# Fitting a Nanobody to a YadA-like Head Domain

We start with a nanobody of 123 residues lying across the strands of its target, a trimeric autotransporter adhesin YadA-like head domain-containing protein from Nostocales. These binding calls, like the structures behind them, come from computation, and none is measured.

Here is the target, possibly one domain of the full protein: MIISDLSHLDILSEDDAILGSAGATVSTNATASGDYTQTKAVTKSFALPLGNNGSLAIGIGYAQASAVDSQDASAVTSVSGSANGDINFVIGKNYSTDNGPRARAGGVVLAVGIDIPG

And here is our starting nanobody: QVQLQESGGGLVQAGGSLRLSCAASGQTDGISIMGWFRQAPGKEREFVALIAFFIDKTYYADSVQGRFTISRDNAETTVYLQMNSLKPEDTAVYYCAAVDLYTDYDSPGFDYWGQGTQVTVSS

Predicted structure:
Amino acid sequence: MIISDLSHLDILSEDDAILGSAGATVSTNATASGDYTQTKAVTKSFALPLGNNGSLAIGIGYAQASAVDSQDASAVTSVSGSANGDINFVIGKNYSTDNGPRARAGGVVLAVGIDIPG
Amino acid sequence: QVQLQESGGGLVQAGGSLRLSCAASGQTDGISIMGWFRQAPGKEREFVALIAFFIDKTYYADSVQGRFTISRDNAETTVYLQMNSLKPEDTAVYYCAAVDLYTDYDSPGFDYWGQGTQVTVSS
């Protein structure tokens, strides 16, 4: 008999930041509870020089949670970001579904900071 | 897994134009950013342009601003680099690169890279 963990709390979180003349910070969290769970929380950030002392900072993040339980499945994600520079842009999208024995959640975040050349 | 295939490079006279293409294939649903980098002989690879799919915003290195335009095809995960007013300094191997939101980010930077396509601008 192969026995998998039939009920547990599964939590995964990540933070990432790039700091400089322009900056970006992103955070992701995924939580799932139930008989069978999956979580993923990923972040990445990087900076690209634009020339003339300008820079572009980018942070991205992705979170996913899913659970199956005969009685009470739970899945939650949260994503957040911030950006710093002459021009800043942050956007995130989240979704969730709860369909009795199944729960799913996901989110994506993008943070962009720009220090304009010149 | 994602594969990137560049095309469109070649030899062109200074002042001319070229259009590069980069087609992504495989499991492309997670691709969020695609961009172009270039490397001249004996130089470090440098950023050229990128497009963030999530918001359809484009960003350029200062050396190509106003001359190069990055765009994408909505139906396929394909990006283009329209290069106008080419200069001998633009001579390099041009690489396509992509960031995948669904990939484990243990690696810094861009997750996938193409094989490169040569652009040569003669004076």

Numbering runs sequentially along each chain, with no antibody scheme. The nanobody's framework residues F37 and F47 rest on the target's L48, while its D62 hydrogen-bonds to the target's L50 and N52. CDR2 covers a hydrophobic stretch that includes the target's I58, F89 and L110, and CDR3 reaches the target's K40, K44, F46 and Y62.

Each round alters the best design so far, which we call the parent. Substitutions are always in the binder.

## Round 1: I33E

I33, in CDR1, packs against the target's I60. What I33E does to predicted binding is weaken it severely. The model finds no convincing way to dock the variant. The likely trouble is a charge among hydrophobic side chains, where it gives up water and gets little back.

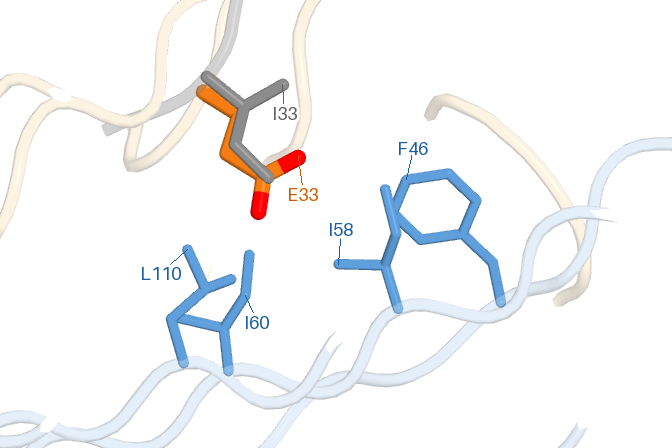
I33E beside the target's F46, I58, I60 and L110, with the old side chain gray, the new one orange and target residues blue. Each close-up shows one of several predicted models, with close polar atoms joined by dashes; the text goes by what most predictions agree on, which may be fewer bonds.

## Round 2: L50T

The binder's L50, in CDR2, leans on the target's I58. With L50T installed, we expect a far inferior binder. Again no reliable pose emerges. Threonine is shorter and more polar than leucine, so it probably leaves this hydrophobic spot poorly filled.

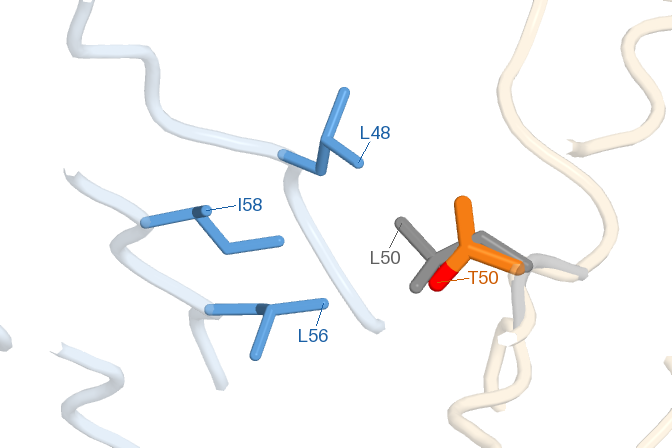
L50T near the target's L48, L56 and I58, with the variant laid onto the parent's pose.

## Round 3: I33V+F54I+Y102D

I33 sits on the target's I60, and F54 in CDR2 lies on its V108 and L110. Y102 in CDR3 packs on the target's Y62 and has a backbone hydrogen bond with its K40.

For this mutant, modelled binding is sharply diminished. Its placement is too uncertain to read contacts from. Shrinking three side chains may remove too much packing, but we cannot single one out.

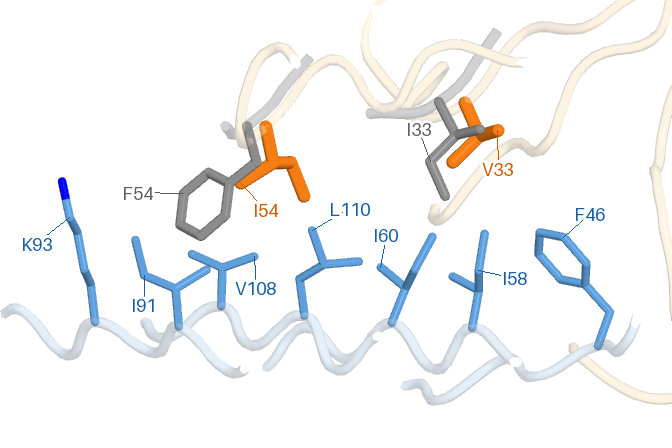
F54I and I33V among the target's F46, I58, I60, I91, V108 and L110.

## Round 4: S107W

S107, in CDR3, only grazes the target's K44. The status of S107W is a predicted affinity far below the parent's. The tryptophan finds no lasting partner on the target. Its bulk may disturb the loop, though the contacts alone don't explain so large a drop.

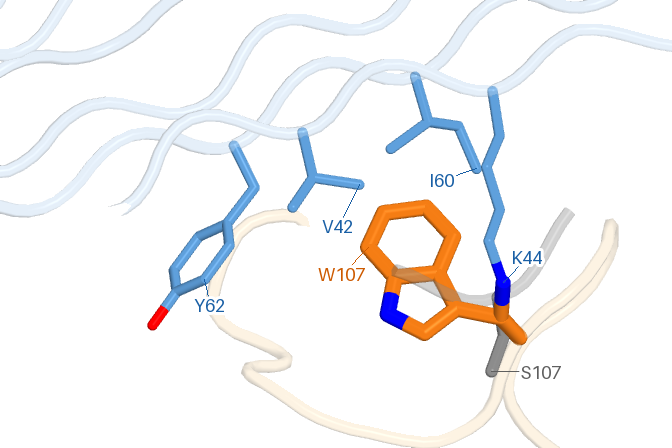
S107W with the target's V42, K44, I60 and Y62, the parent laid onto the new pose.

## Round 5: D111E

D111, in CDR3, forms a salt bridge with the target's K44. With D111E, the binder may well hold the target much less avidly, by this prediction. The complex no longer settles into a trustworthy arrangement. Since the charge is unchanged, aspartate's shorter reach probably matters, either for meeting the lysine or for shaping the loop.

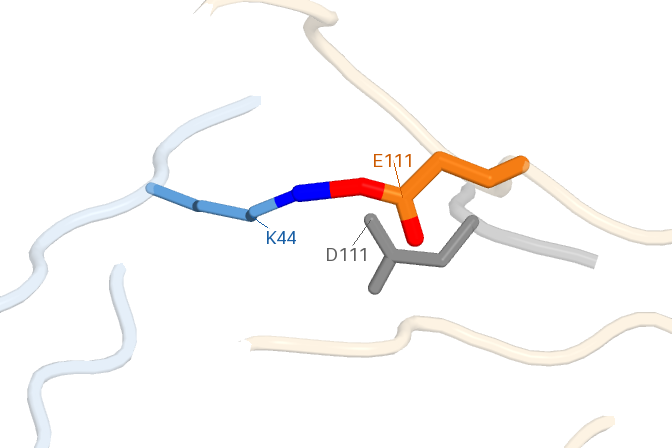
D111E next to the target's K44.

## Round 6: L50F+F54K+Y59L

All three positions are in CDR2. The binder's L50 touches the target's I58, F54 touches its V108 and L110, and Y59 spans its L56, V112 and I114. What this trio does to computed binding is weaken it greatly.

F50 still meets I58, but K54 merely brushes the target's K93, and L59 keeps only I114. The binder's D62 also loses its hydrogen bonds to the target's L50 and N52. Thinner hydrophobic coverage is a plausible cause, though the blame cannot be divided.

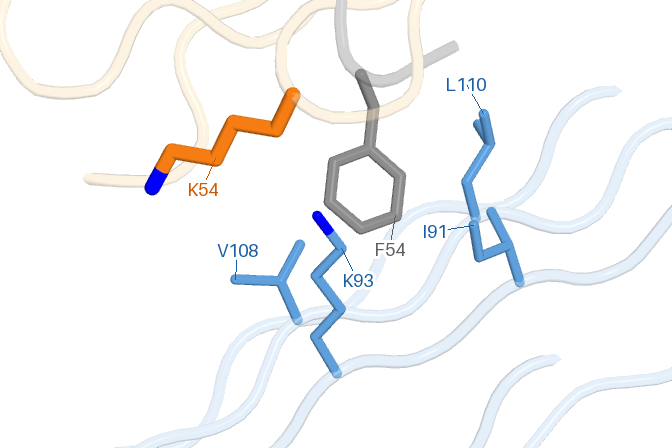
F54K near the target's I91, K93, V108 and L110.

## Round 7: D111F

We return to D111 and its salt bridge with the target's K44. With D111F installed, the model points to a much poorer binder. It offers no dependable pose, and phenylalanine cannot form that bridge. Taken with the glutamate result, this suggests the position needs both a negative charge and a short side chain.

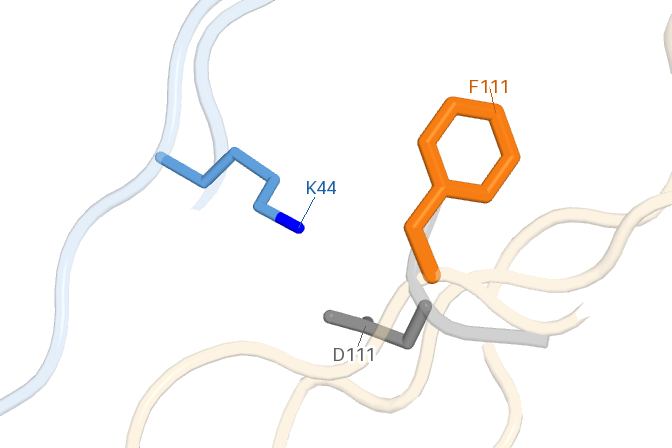
D111F by the target's K44, with the variant laid onto the parent's pose.

## Round 8: Y102N

Y102 rests on the target's Y62 and shares a backbone hydrogen bond with its K40. For mutant Y102N, predicted binding is enhanced, and it becomes our parent.

N102 gives up the Y62 contact and hydrogen-bonds to K40. So the ring appears dispensable, and a small, neutral, polar residue may sit more comfortably by the lysine. The aspartate in round 3 came with other substitutions, so we can't compare the two fairly.

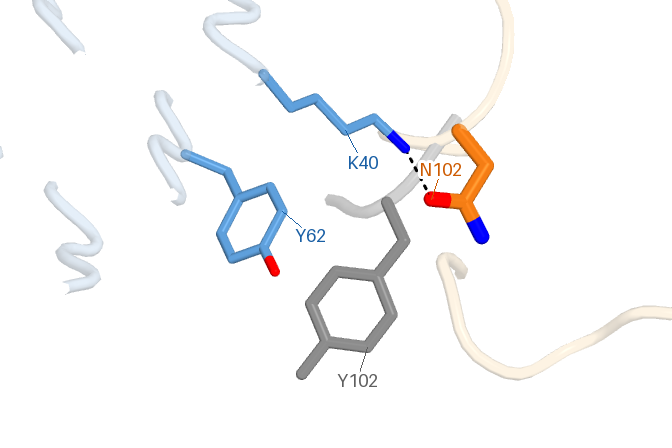
Y102N alongside the target's K40 and Y62.

## Round 9: I33V+V99T+D106I

In this parent, I33 contacts the target's F46 and I60. In CDR3, V99 also contacts F46, while D106 has no stable partner. The status of this combination is a computed affinity greatly diminished from the parent's.

V33 keeps only I60, T99 stays on F46, and I106 finds nothing to hold. The binder's D62 loses its backbone hydrogen bond to the target's L50. A smaller, more polar cover for F46 may contribute, but no substitution is isolated.

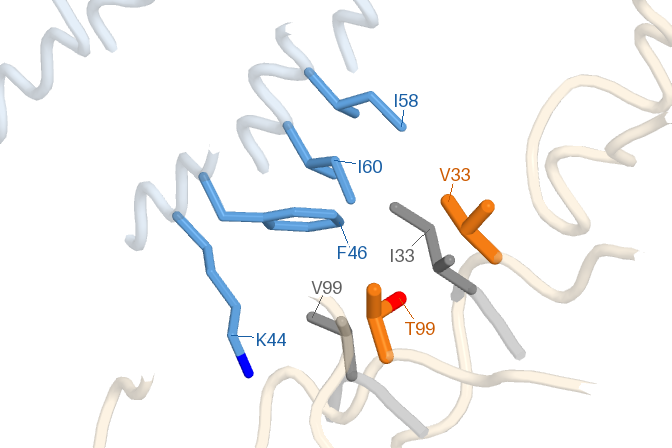
I33V and V99T around the target's K44, F46, I58 and I60.

## Round 10: A52I

The binder's A52, in CDR2, touches the target's L110. With A52I, the model says, the binder may well grip the target more avidly, so we carry it forward with Y102N.

I52 packs on the same leucine, and the larger side chain probably fills space that alanine leaves empty. The gain comes even though the binder's I55 leaves the target's I91 and N102 loses its hydrogen bond to K40.

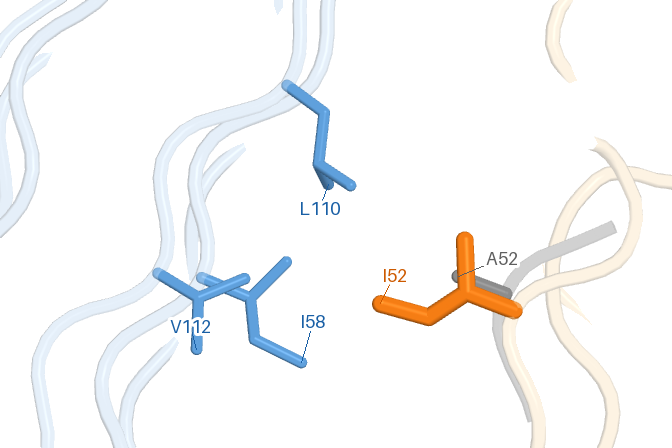
A52I facing the target's I58, L110 and V112.

## Round 11: G109N

G109, in CDR3, lightly touches the target's S45 and F46. What G109N does to predicted binding is leave it about as it is, and we keep the parent. The asparagine makes no persistent contact with the target, so it seems to be accommodated without contributing.

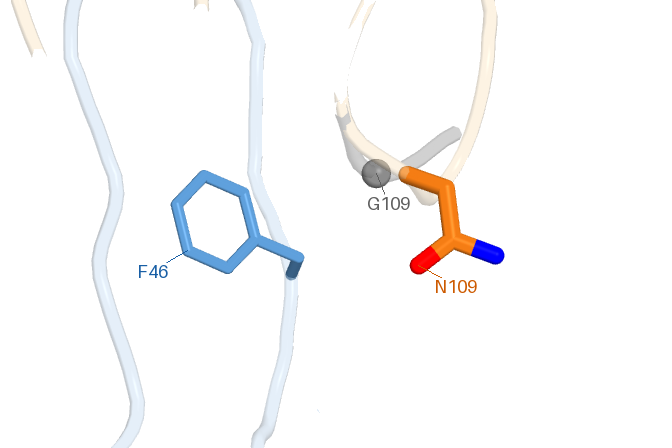
G109N near the target's F46.

## Round 12: I33V+Y59V+D106Q

I33 now rests on the target's F46, and Y59 covers its L56, V112 and I114. D106 lies near the target's E14 and D16, which share its charge. With these three installed, we expect an inferior binder.

V33 only skims F46 and I60. V59 meets the target's L50 and L56 but lets go of V112 and I114, and Q106 just grazes E14. Elsewhere, the binder's I52 gains the target's I58, while D62 loses its bond to the target's N52. Perhaps the lost packing outweighs any relief from charge repulsion.

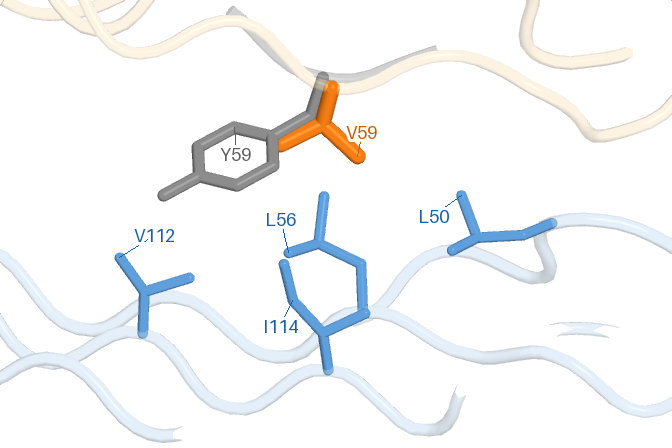
Y59V with the target's L50, L56, V112 and I114.

## Round 13: F54L+Y105E+P108E

F54 contacts the target's I60, I91, V108 and L110. In CDR3, Y105 scarcely reaches the target's K44, and P108 has no regular contact. For this mutant, modelled binding is enhanced, and all three substitutions join the parent.

L54 retains V108 and L110, E105 makes a backbone hydrogen bond with K44, and E108 brushes the target's S45. The binder's L50, I52 and V99 pick up the target's F46, I58 and K44 respectively, while its K57 leaves the target's F89. Added negative charge may suit the lysine-bearing strand, and removing proline may let the loop settle there, but we cannot credit any one change.

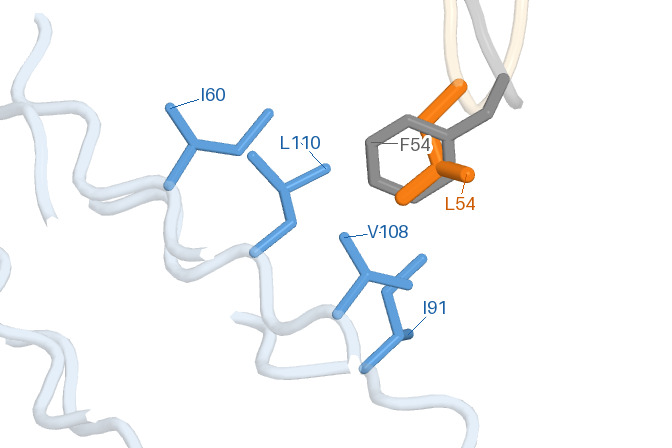
F54L among the target's I60, I91, V108 and L110.

## Round 14: G109F

G109 now makes a backbone-to-backbone hydrogen bond with the target's S45. The status of G109F is a predicted affinity steeply reduced from the parent's.

Yet the phenylalanine packs widely, against the target's K44, S45, F46, I58 and I60. Meanwhile the backbone bond is gone, the binder's I33 and L50 both lose F46, and that L50 also loses the target's L56. Unlike the smaller asparagine on the earlier parent, the ring seems to wedge in and displace existing contacts.

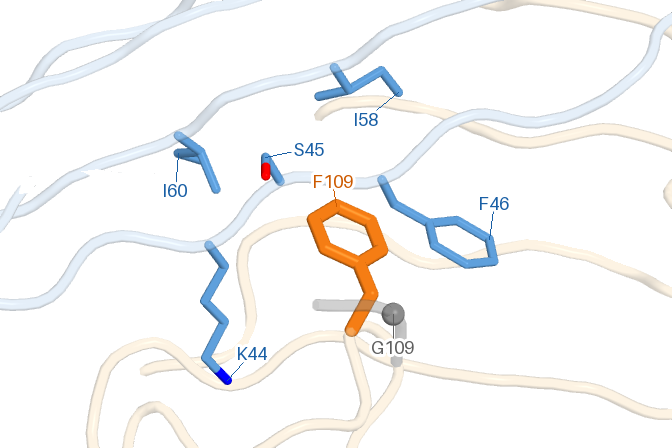
G109F against the target's K44, S45, F46, I58 and I60.

## Round 15: L54W

L54 lies on the target's V108 and L110. With L54W, the binder may well bind just as before, according to the model, and the parent stays. W54 keeps both contacts and adds the target's I60, which the binder's I33 also regains. This position apparently has room for a large ring but gains little from it.

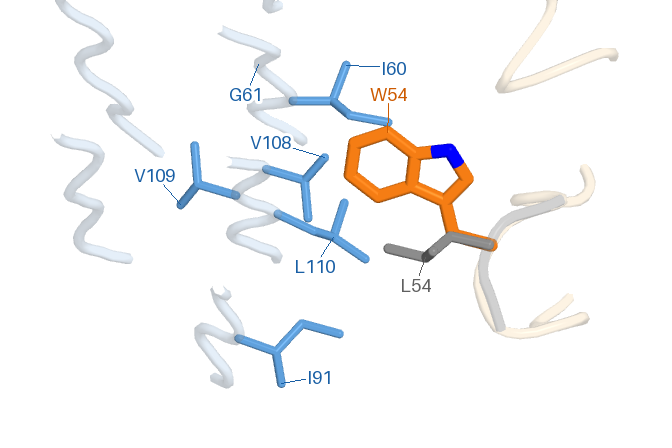
L54W beside the target's I60, I91, V108 and L110.

## What this target wants

Our best design is the one from round 13, carrying A52I+F54L+Y102N+Y105E+P108E. It is predicted to bind far better than the start, with a confidently modelled interface.

Its sequence is: QVQLQESGGGLVQAGGSLRLSCAASGQTDGISIMGWFRQAPGKEREFVALIIFLIDKTYYADSVQGRFTISRDNAETTVYLQMNSLKPEDTAVYYCAAVDLNTDEDSEGFDYWGQGTQVTVSS

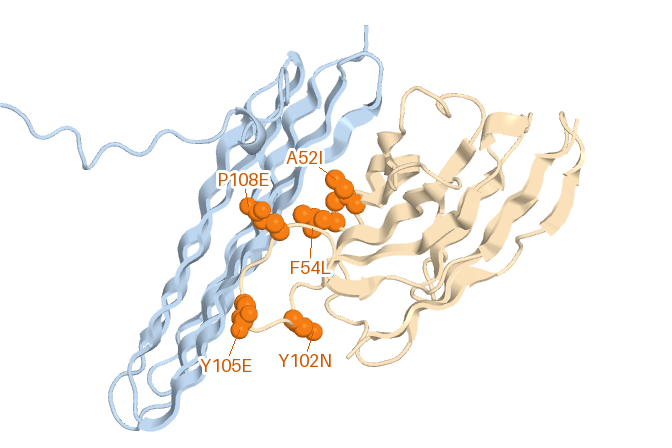
The whole final complex, with the target pale blue, the binder pale orange and side chains that differ from the start as orange spheres.

The predictions favor, first, hydrophobic cover for the target's F46, L48, L56, I58 and the patch from V108 to I114. In the binder, that means isoleucine at 33 and 52 and leucine at 50, supported by F37, F47, I55, V99 and F110. Leucine and tryptophan serve about equally at 54. Y59 is worth keeping: both designs that shrink it, among other changes, fare worse and lose hydrogen bonding between the binder's D62 and the target's L50 or N52.

Second, they favor a polar, acidic CDR3 running along the target's strand from K40 to S45. The binder's N102 and T103 hydrogen-bond to K40, its S107 and G109 pair with the strand's backbone, and its D104 and D111 form salt bridges with K40 and K44 respectively.

They argue against a charge at binder position 33, a small polar residue at 50, bulky rings at 107 or 109, and replacing D111, even with glutamate. On this target, extra contacts are little help when they displace the packing and backbone pairing already there.